Scientist: The target is a fungal cytochrome b5 heme-binding domain-containing protein: MSLIRMMIGVDGGKCYVAIKGKVYDVTGNKAYQPGGSYHVFAGKDASRALGKTSTKPEDVQADWSDLDDKEKGVLEDWVTFFSKRYNIVGVVEGATNLG

The starting design is a 69-residue minibinder: QKMTLAKAWRAMMLLVDELPDEYQSQANKEELRFIEDYKENGGKESPEELLKKFKKLIKKVKEKMKKKQ

Predicted complex (target, then binder):
């Protein structure tokens, strides 16, 4: 599953973002590629950051155990949003942040 | 029904998607600036007001596109 760190949208390569154990293919959105505004999420798990509505690098992590109920709902809405926009290309093996 | 910051952010992402690629990079930078400013202001401005300001920005970008045609 470390493949996510290699999928950061370099020229000709795929770009992936993980959310709640699902890996989304965001390659078609240049904002995730190097130099793009969302590149902080590229090749990483954005679960905590999306639940917190944060773009800070320190919040880009899989551990969302400190989210309150409202933030968990926000994260679920993000999962719905990503699922409508991007193909799910895999699941993170051994994920502990599924819920 | 009150809009959350996250919902406003998703709406902003959709507005950026409507722009030609050459305008998207700068629009995404403005989008993030709007989000961070909101968080620093502690909600002094509502998410609805934030989105309205972003829509005006996108409208200006679209007007620039027309003038280049």
């Amino acid at each position: 599953m470390s493949l996510i760190r290699m999928m950061i949208g370099v020229d000709g390569g795929k770009c992936y973002v993980a959310i709640k154990g699902k890996v989304y293919d965001v390659t078609g959105n240049k904002a995730y590629q190097p130099g793009g505004s969302y590149h902080v999420f590229a090749g990483k798990d954005a679960s905590r950051a999306l639940g917190k509505t944060s773009t800070k690098p320190e919040d880009v992590q899989a551990d969302w155990s400190d989210l309150d109920d409202k933030e968990k709902g926000v994260l679920e809405d993000w999962v719905t949003f990503f699922s409508k926009r991007y193909n799910i290309v895999g699941v993170v093996e051994g994920a502990t942040n599924l819920g | 029904q009150k809009m959350t910051l996250a919902k406003a952010w998703r709406a902003m992402m959709l507005l950026v998607d409507e722009l030609p690629d050459e305008y998207q990079s700068q629009a995404n930078k403005e989008e993030l600036r709007f989000i961070e400013d909101y968080k620093e202001n502690g909600g002094k401005e509502s998410p609805e007001e934030l989105l309205k300001k972003f829509k005006k920005l996108i409208k200006k970008v679209k007007e620039k596109m027309k003038k280049k045609q």

How does it sit?

Colleague: Every structure and change in binding here is a computational prediction, not an observation. The binder's first helix lays Ala6, Trp9, Arg10, Met13 and Leu14 across a patch centred on target Trp78 and Phe81, while its Asp17 forms a salt bridge with target Arg85. Its second helix meets the target loops carrying Ser37, Tyr38, Thr53 and Thr55.

Scientist: The start is our first template. What does M13R/D17Q/K39T do?

Colleague: Met13 nestles among target Tyr38, Trp78 and Phe81, Asp17 pairs with target Arg85, and Lys39 hydrogen-bonds to the backbone of target Thr53. The trial underperforms badly in silico, with no reliable placement. Putting a charge among aromatic rings while removing a salt bridge is probably costly.

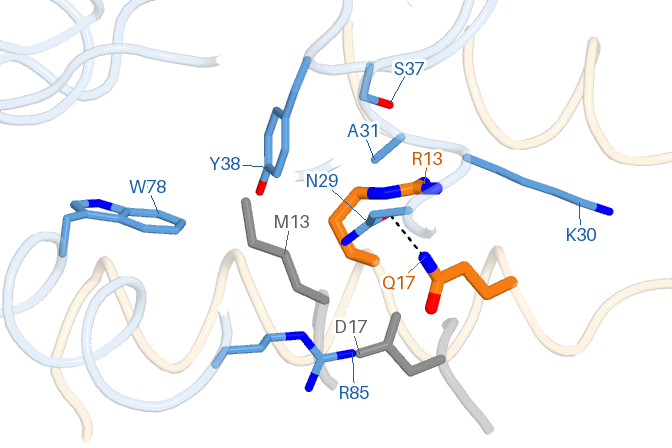
M13R and D17Q near target Tyr38, Trp78 and Arg85, with old side chains gray, new ones orange and target residues blue. The close-ups each come from a single predicted structure, whose polar contacts are dashed; the text follows the consensus of the predictions, so the two can differ.

Scientist: And A6Y/M13H/D21W?

Colleague: Ala6 rests on target Trp78, Met13 fills the aromatic patch, and Asp21 grazes target Lys30. This is expected to be a much weaker binder, and its position is uncertain. Tyrosine may crowd the interface, or polar histidine may replace methionine poorly.

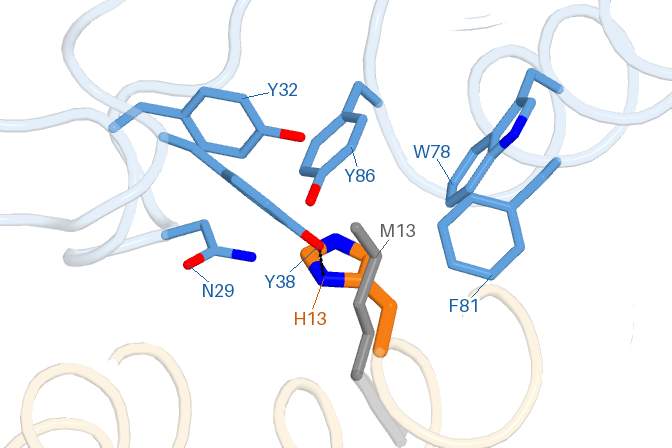
M13H beside target Tyr38, Trp78 and Phe81.

Scientist: What about L5K/N28L?

Colleague: Leu5 leans on target Thr53, and Asn28 brushes target Ala31, Ser37 and Tyr38. It underperforms in silico, without a dependable binding mode. Trading a nonpolar contact for a charge could be responsible, as could losing a polar group beside the loop.

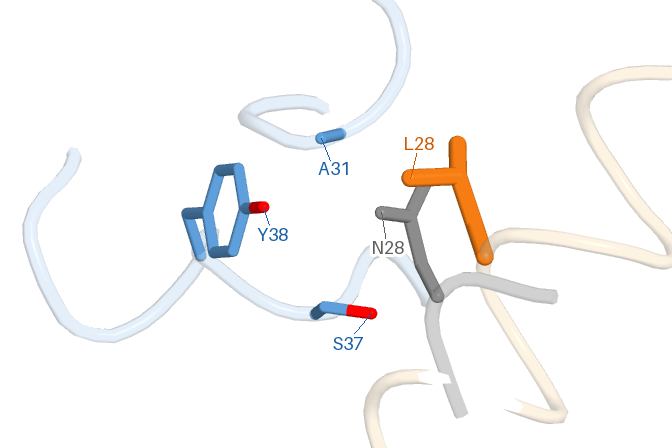
N28L with target Ala31, Ser37 and Tyr38.

Scientist: Suppose that same lightly engaged asparagine changes alone, as N28H.

Colleague: That outperforms the template in silico and replaces it. His28 settles against target Ala31 and Tyr38 and hydrogen-bonds to the tyrosine, although binder Leu32 loses contact with that ring. Histidine seems to suit the spot by combining a flat surface with polar atoms.

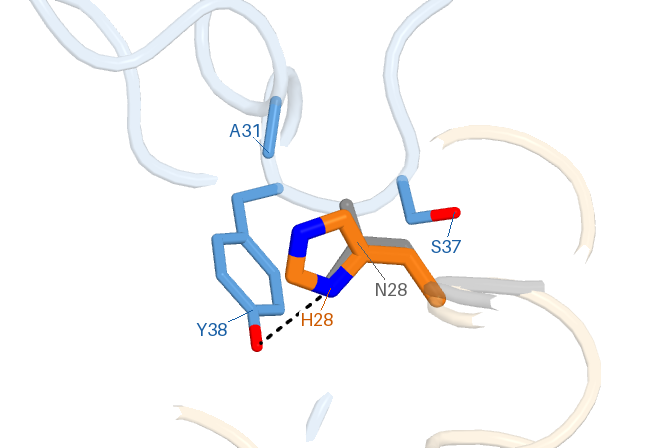
N28H with target Ala31, Ser37 and Tyr38.

Scientist: Next is W9N/R10K/M13F.

Colleague: Trp9 spans target Thr53, Thr55 and Trp78, Arg10 lies along target Asp77, Trp78 and Phe81, and Met13 sits beside them. We expect a far weaker binder, with no trustworthy pose. Asparagine gives up nonpolar surface, and rigid phenylalanine may not fit where flexible methionine does.

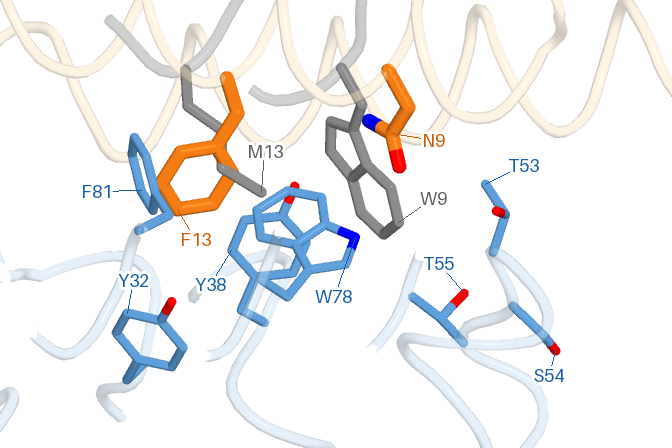
M13F and W9N near target Tyr38, Thr55, Trp78 and Phe81.

Scientist: How about L14V/K39V?

Colleague: Leu14 touches target Phe81, and Lys39 now hydrogen-bonds to the backbone of target Lys52 and Thr53. The pair underperforms in silico. Val14 keeps its contact, but Val39 hardly reaches the loop, and binder Trp9 takes over from His28 at target Tyr38. The lost backbone bonds are a likely cause.

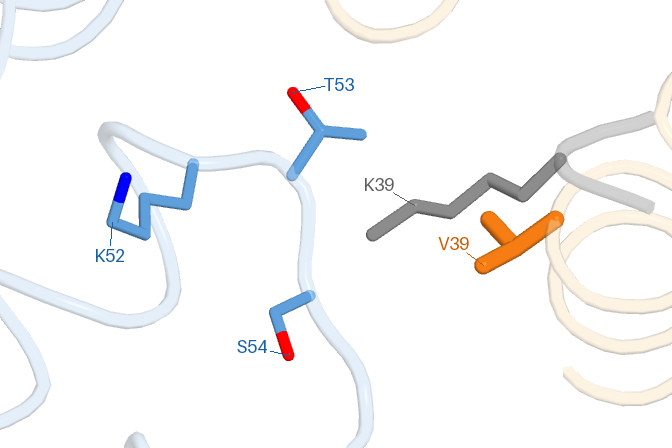
K39V beside target Lys52, Thr53 and Ser54.

Scientist: Then A6F/W9N/K39T?

Colleague: Ala6 and Trp9 both meet target Trp78, while Lys39 holds that loop backbone. The result is expected to be a weaker binder, and it docks differently. Phe6 lodges among target residues including Tyr38, Phe41, Leu50 and Trp78, Asn9 hydrogen-bonds to target Tyr38, and Thr39 ends up skimming target Lys30 and its surroundings. The large new ring may favor another arrangement without making up for what is lost.

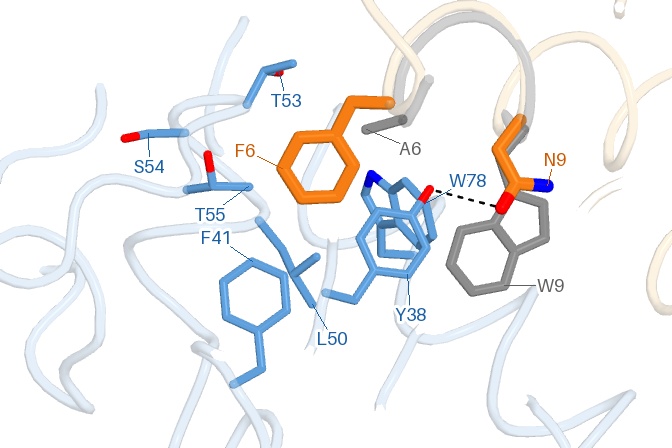
A6F and W9N, with the old binder laid onto the new pose, near target Tyr38, Phe41, Leu50 and Trp78.

Scientist: What happens with R10S/D21N/E31K?

Colleague: Arg10 covers target Trp78 and Phe81, Asp21 now forms a salt bridge with target Lys30, and Glu31 hydrogen-bonds to target Tyr38. In silico it underperforms by a wide margin, and cannot be placed with confidence. Serine is probably too short to cover the rings, and both acidic partners vanish too.

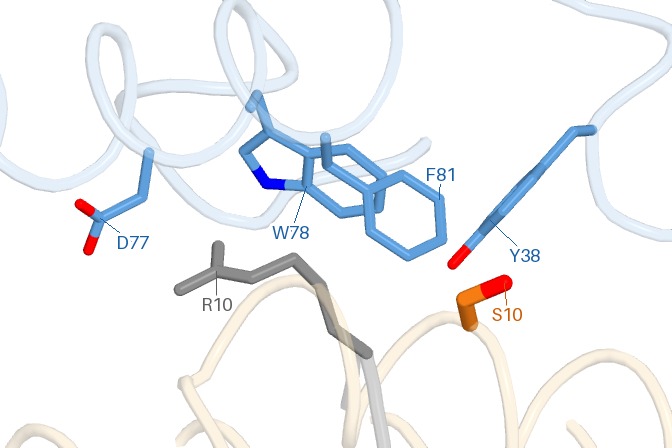
R10S near target Asp77, Trp78 and Phe81.

Scientist: And M13S/L14F/E31I?

Colleague: Met13 and Leu14 share target Phe81, and Glu31 bonds to target Tyr38. A much weaker binder is expected, with its docking unresolved. Serine could leave a hollow in the aromatic patch, and isoleucine's side chain cannot hydrogen-bond.

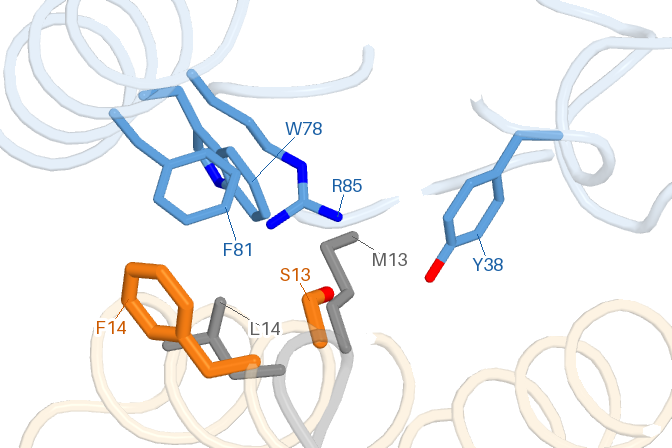
M13S and L14F near target Tyr38, Trp78, Phe81 and Arg85.

Scientist: What of A6I/L32F/K39S?

Colleague: Ala6 faces target Trp78, Leu32 lies against target Ser37, and Lys39 reaches the backbone around target Thr53. It underperforms heavily in silico, and no convincing pose emerges. Two bulkier residues may hold the helices off the surface, while serine probably falls short of the loop.

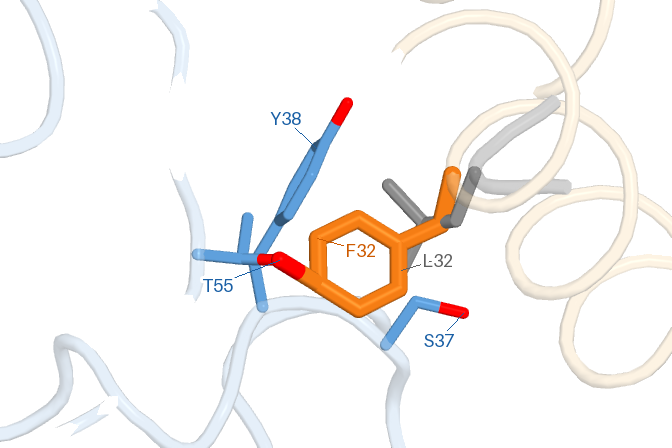
L32F beside target Ser37, Tyr38 and Thr55.

Scientist: Now R10M/S25E.

Colleague: Arg10 runs along target Asp77, Trp78 and Phe81, whereas Ser25 only skims target Ser37. This is expected to be a stronger binder and becomes the template. Met10 keeps the same neighbors, suggesting that length and nonpolar surface matter more there than charge. Glu25 reaches target Gly36 and hydrogen-bonds to both the side chain and backbone of target Ser37. Binder Ala6 and Lys7 also gain contacts with target Val74 and Asp77, respectively, though Lys39 releases target Lys52. Either change could be behind the gain.

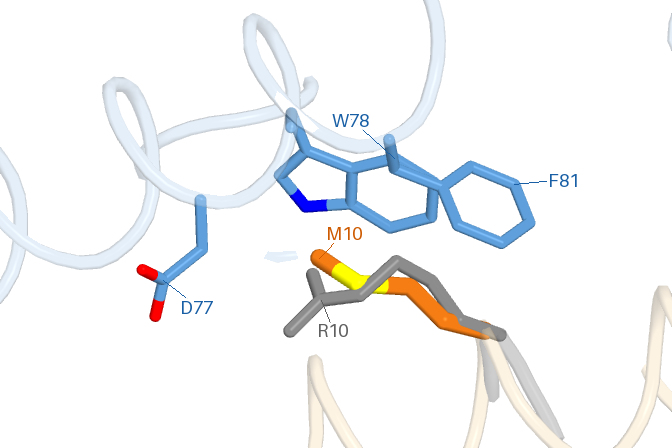
R10M against target Asp77, Trp78 and Phe81.

Scientist: What does K2P/L14V/D17E give?

Colleague: Lys2 has no lasting target contact, Leu14 touches target Phe81, and Asp17 pairs with target Arg85. The trial outperforms in silico, so all three changes carry forward. Pro2 stays clear and Val14 keeps its contact. Glu17 retains the salt bridge and adds a hydrogen bond to target Asn29, so its extra reach may be the benefit. Valine's presence here also points toward K39V as the problem in the earlier pair.

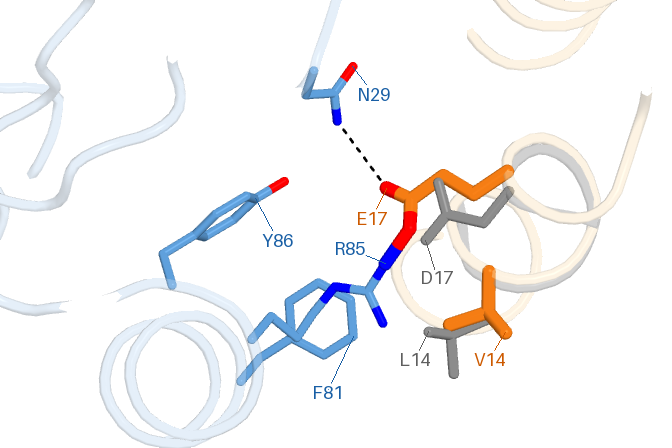
D17E and L14V near target Asn29, Phe81 and Arg85.

Scientist: And I35L on its own?

Colleague: Ile35 just grazes target Thr53. The variant performs about level in silico, so the template stays. Leu35 sits more snugly against the threonine, but that contact apparently adds little.

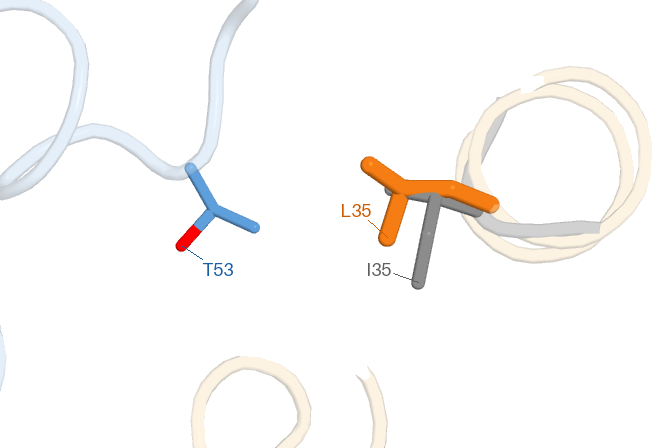
I35L beside target Thr53.

Scientist: Next, H28N/I35V/M65A.

Colleague: His28 engages target Ala31 and Tyr38, Ile35 is marginal at target Thr53, and Met65 has no steady partner. We expect a weaker binder. Val35 and Ala65 stay similarly peripheral. Asn28 leaves the tyrosine and hydrogen-bonds to target Ser37, while binder Glu25 loses its hold on that serine. The two may compete, whereas histidine lets each have its own partner.

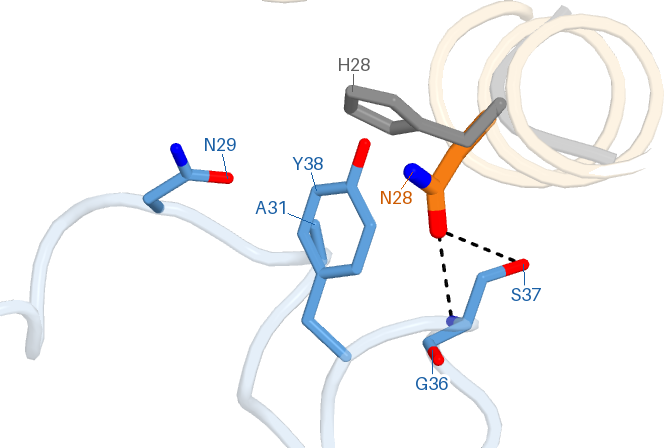
H28N near target Ala31, Gly36, Ser37 and Tyr38.

Scientist: How does M13L/E17A/K39H fare?

Colleague: Met13 occupies the aromatic patch, Glu17 links target Asn29 and Arg85, and Lys39 bonds to the backbone of target Thr53. It is expected to bind about as well as the template, which is kept. Leu13 and His39 preserve those contacts, but Ala17 makes none. Binder Trp9 and Leu32 pick up target Tyr38 as His28 loses its hydrogen bond. Either the salt bridge is dispensable here or other gains offset it.

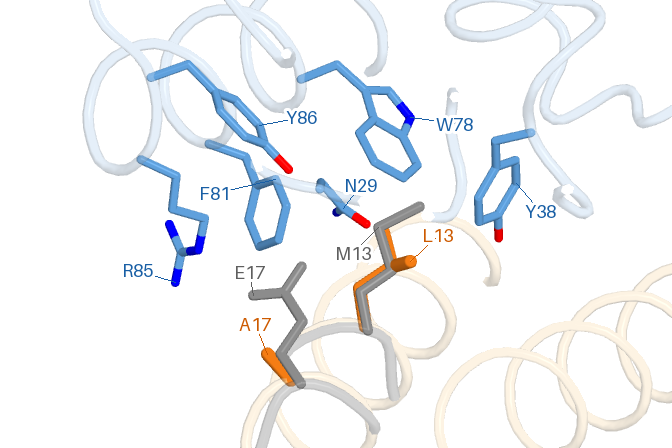
M13L and E17A near target Tyr38, Trp78, Phe81 and Arg85.

Scientist: And W9L/D21E/K67A?

Colleague: Trp9 contacts target Thr53, Thr55 and Trp78, Asp21 pairs with target Lys30, and Lys67 has no regular contact. This outperforms in silico and is the new template. Leu9 keeps only target Trp78, Glu21 lies along the lysine while retaining the salt bridge, and Ala67 remains uninvolved. Binder Leu32 gains target Tyr38 and Thr55, although His28 and Glu31 each loosen their hold on the tyrosine. A smaller residue 9 may let the second helix settle, but the changes are not separated.

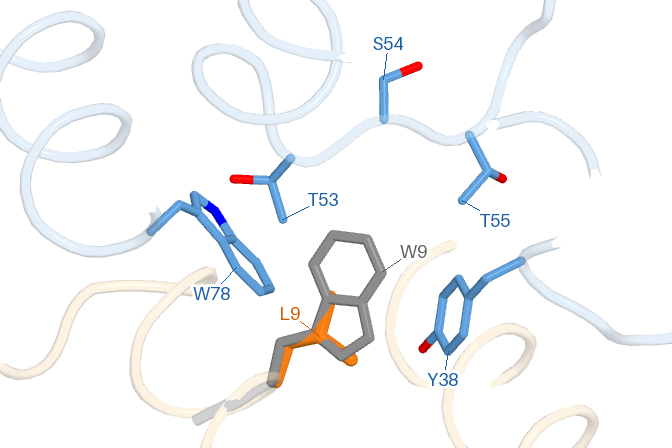
W9L near target Tyr38, Thr53, Thr55 and Trp78.

Scientist: What about L9I/E17D/E31W?

Colleague: Leu9 rests on target Trp78, Glu17 bridges target Asn29 and Arg85, and Glu31 bonds to target Tyr38. It is expected to be a far weaker binder. Yet Ile9 keeps its contact, Trp31 both touches and hydrogen-bonds to the tyrosine, and Asp17 retains the salt bridge. The Asn29 bond goes, as does binder Leu32's contact with target Thr55, but those losses hardly explain so large a drop.

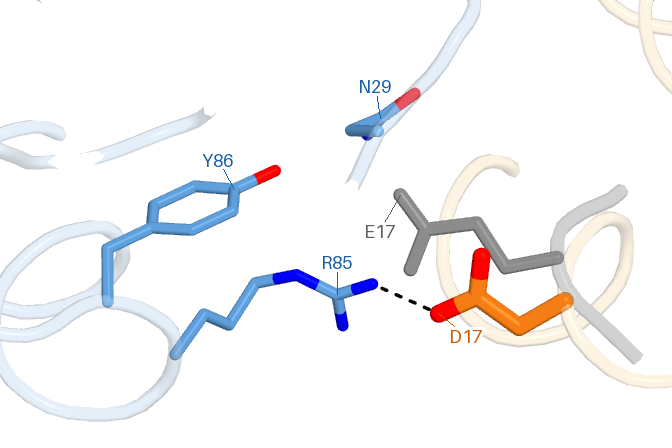
E17D near target Asn29, Arg85 and Tyr86.

Scientist: And K29Q?

Colleague: Binder Lys29 only brushes target Ser37 in this template. The change underperforms sharply in silico. Gln29 makes the same faint contact, while elsewhere binder Ala6 moves from target Trp78 to Asp77, Lys7 loses target Asp77, and Leu32 loses target Tyr38. The binder may shift slightly, but the local contacts do not show why.

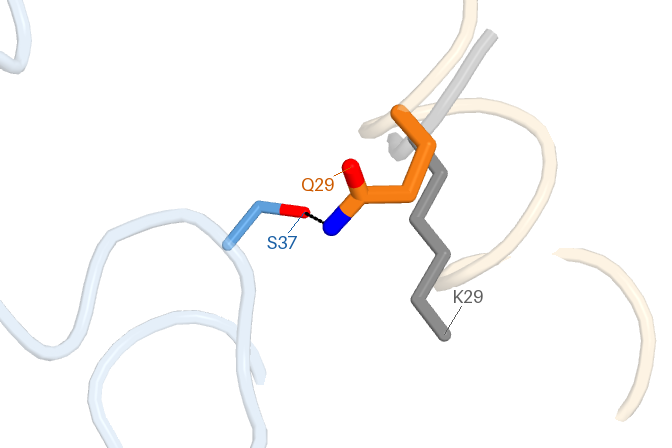
K29Q beside target Ser37.

Scientist: Which design is best overall?

Colleague: The template carrying K2P/W9L/R10M/L14V/D17E/D21E/S25E/N28H/K67A. It far outperforms the start in silico, and its interface is predicted with confidence: QPMTLAKALMAMMVLVEELPEEYQEQAHKEELRFIEDYKENGGKESPEELLKKFKKLIKKVKEKMKAKQ

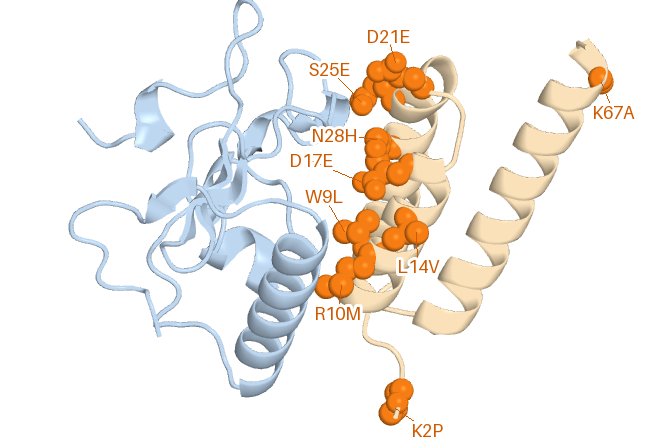
The whole final complex, with the target pale blue, the binder pale orange and side chains that differ from the start as orange spheres.

Scientist: So what does this target want from a binder?

Colleague: The predictions favor a nonpolar first helix over target Tyr38, Trp78 and Phe81: small Ala6, Leu9, long Met10, methionine or leucine at 13, and valine or leucine at 14, with Leu5 against target Thr53.

Around that core, they favor glutamates at binder positions 17, 21 and 25, reaching target Asn29 and Arg85, Lys30, and Ser37, respectively, though 17 can give way to alanine in one combination. Binder His28, Glu31 and Leu32 surround target Tyr38, with the histidine's benefit shown by a single change. Position 39 suits lysine or histidine, which can hydrogen-bond to the backbone of target Thr53.

They argue against bulk at binder position 6, polar or aromatic residues at 13, and short side chains at 10 or 39, though all those warnings come from combined changes. They also favor keeping binder Lys29, however little it appears to touch.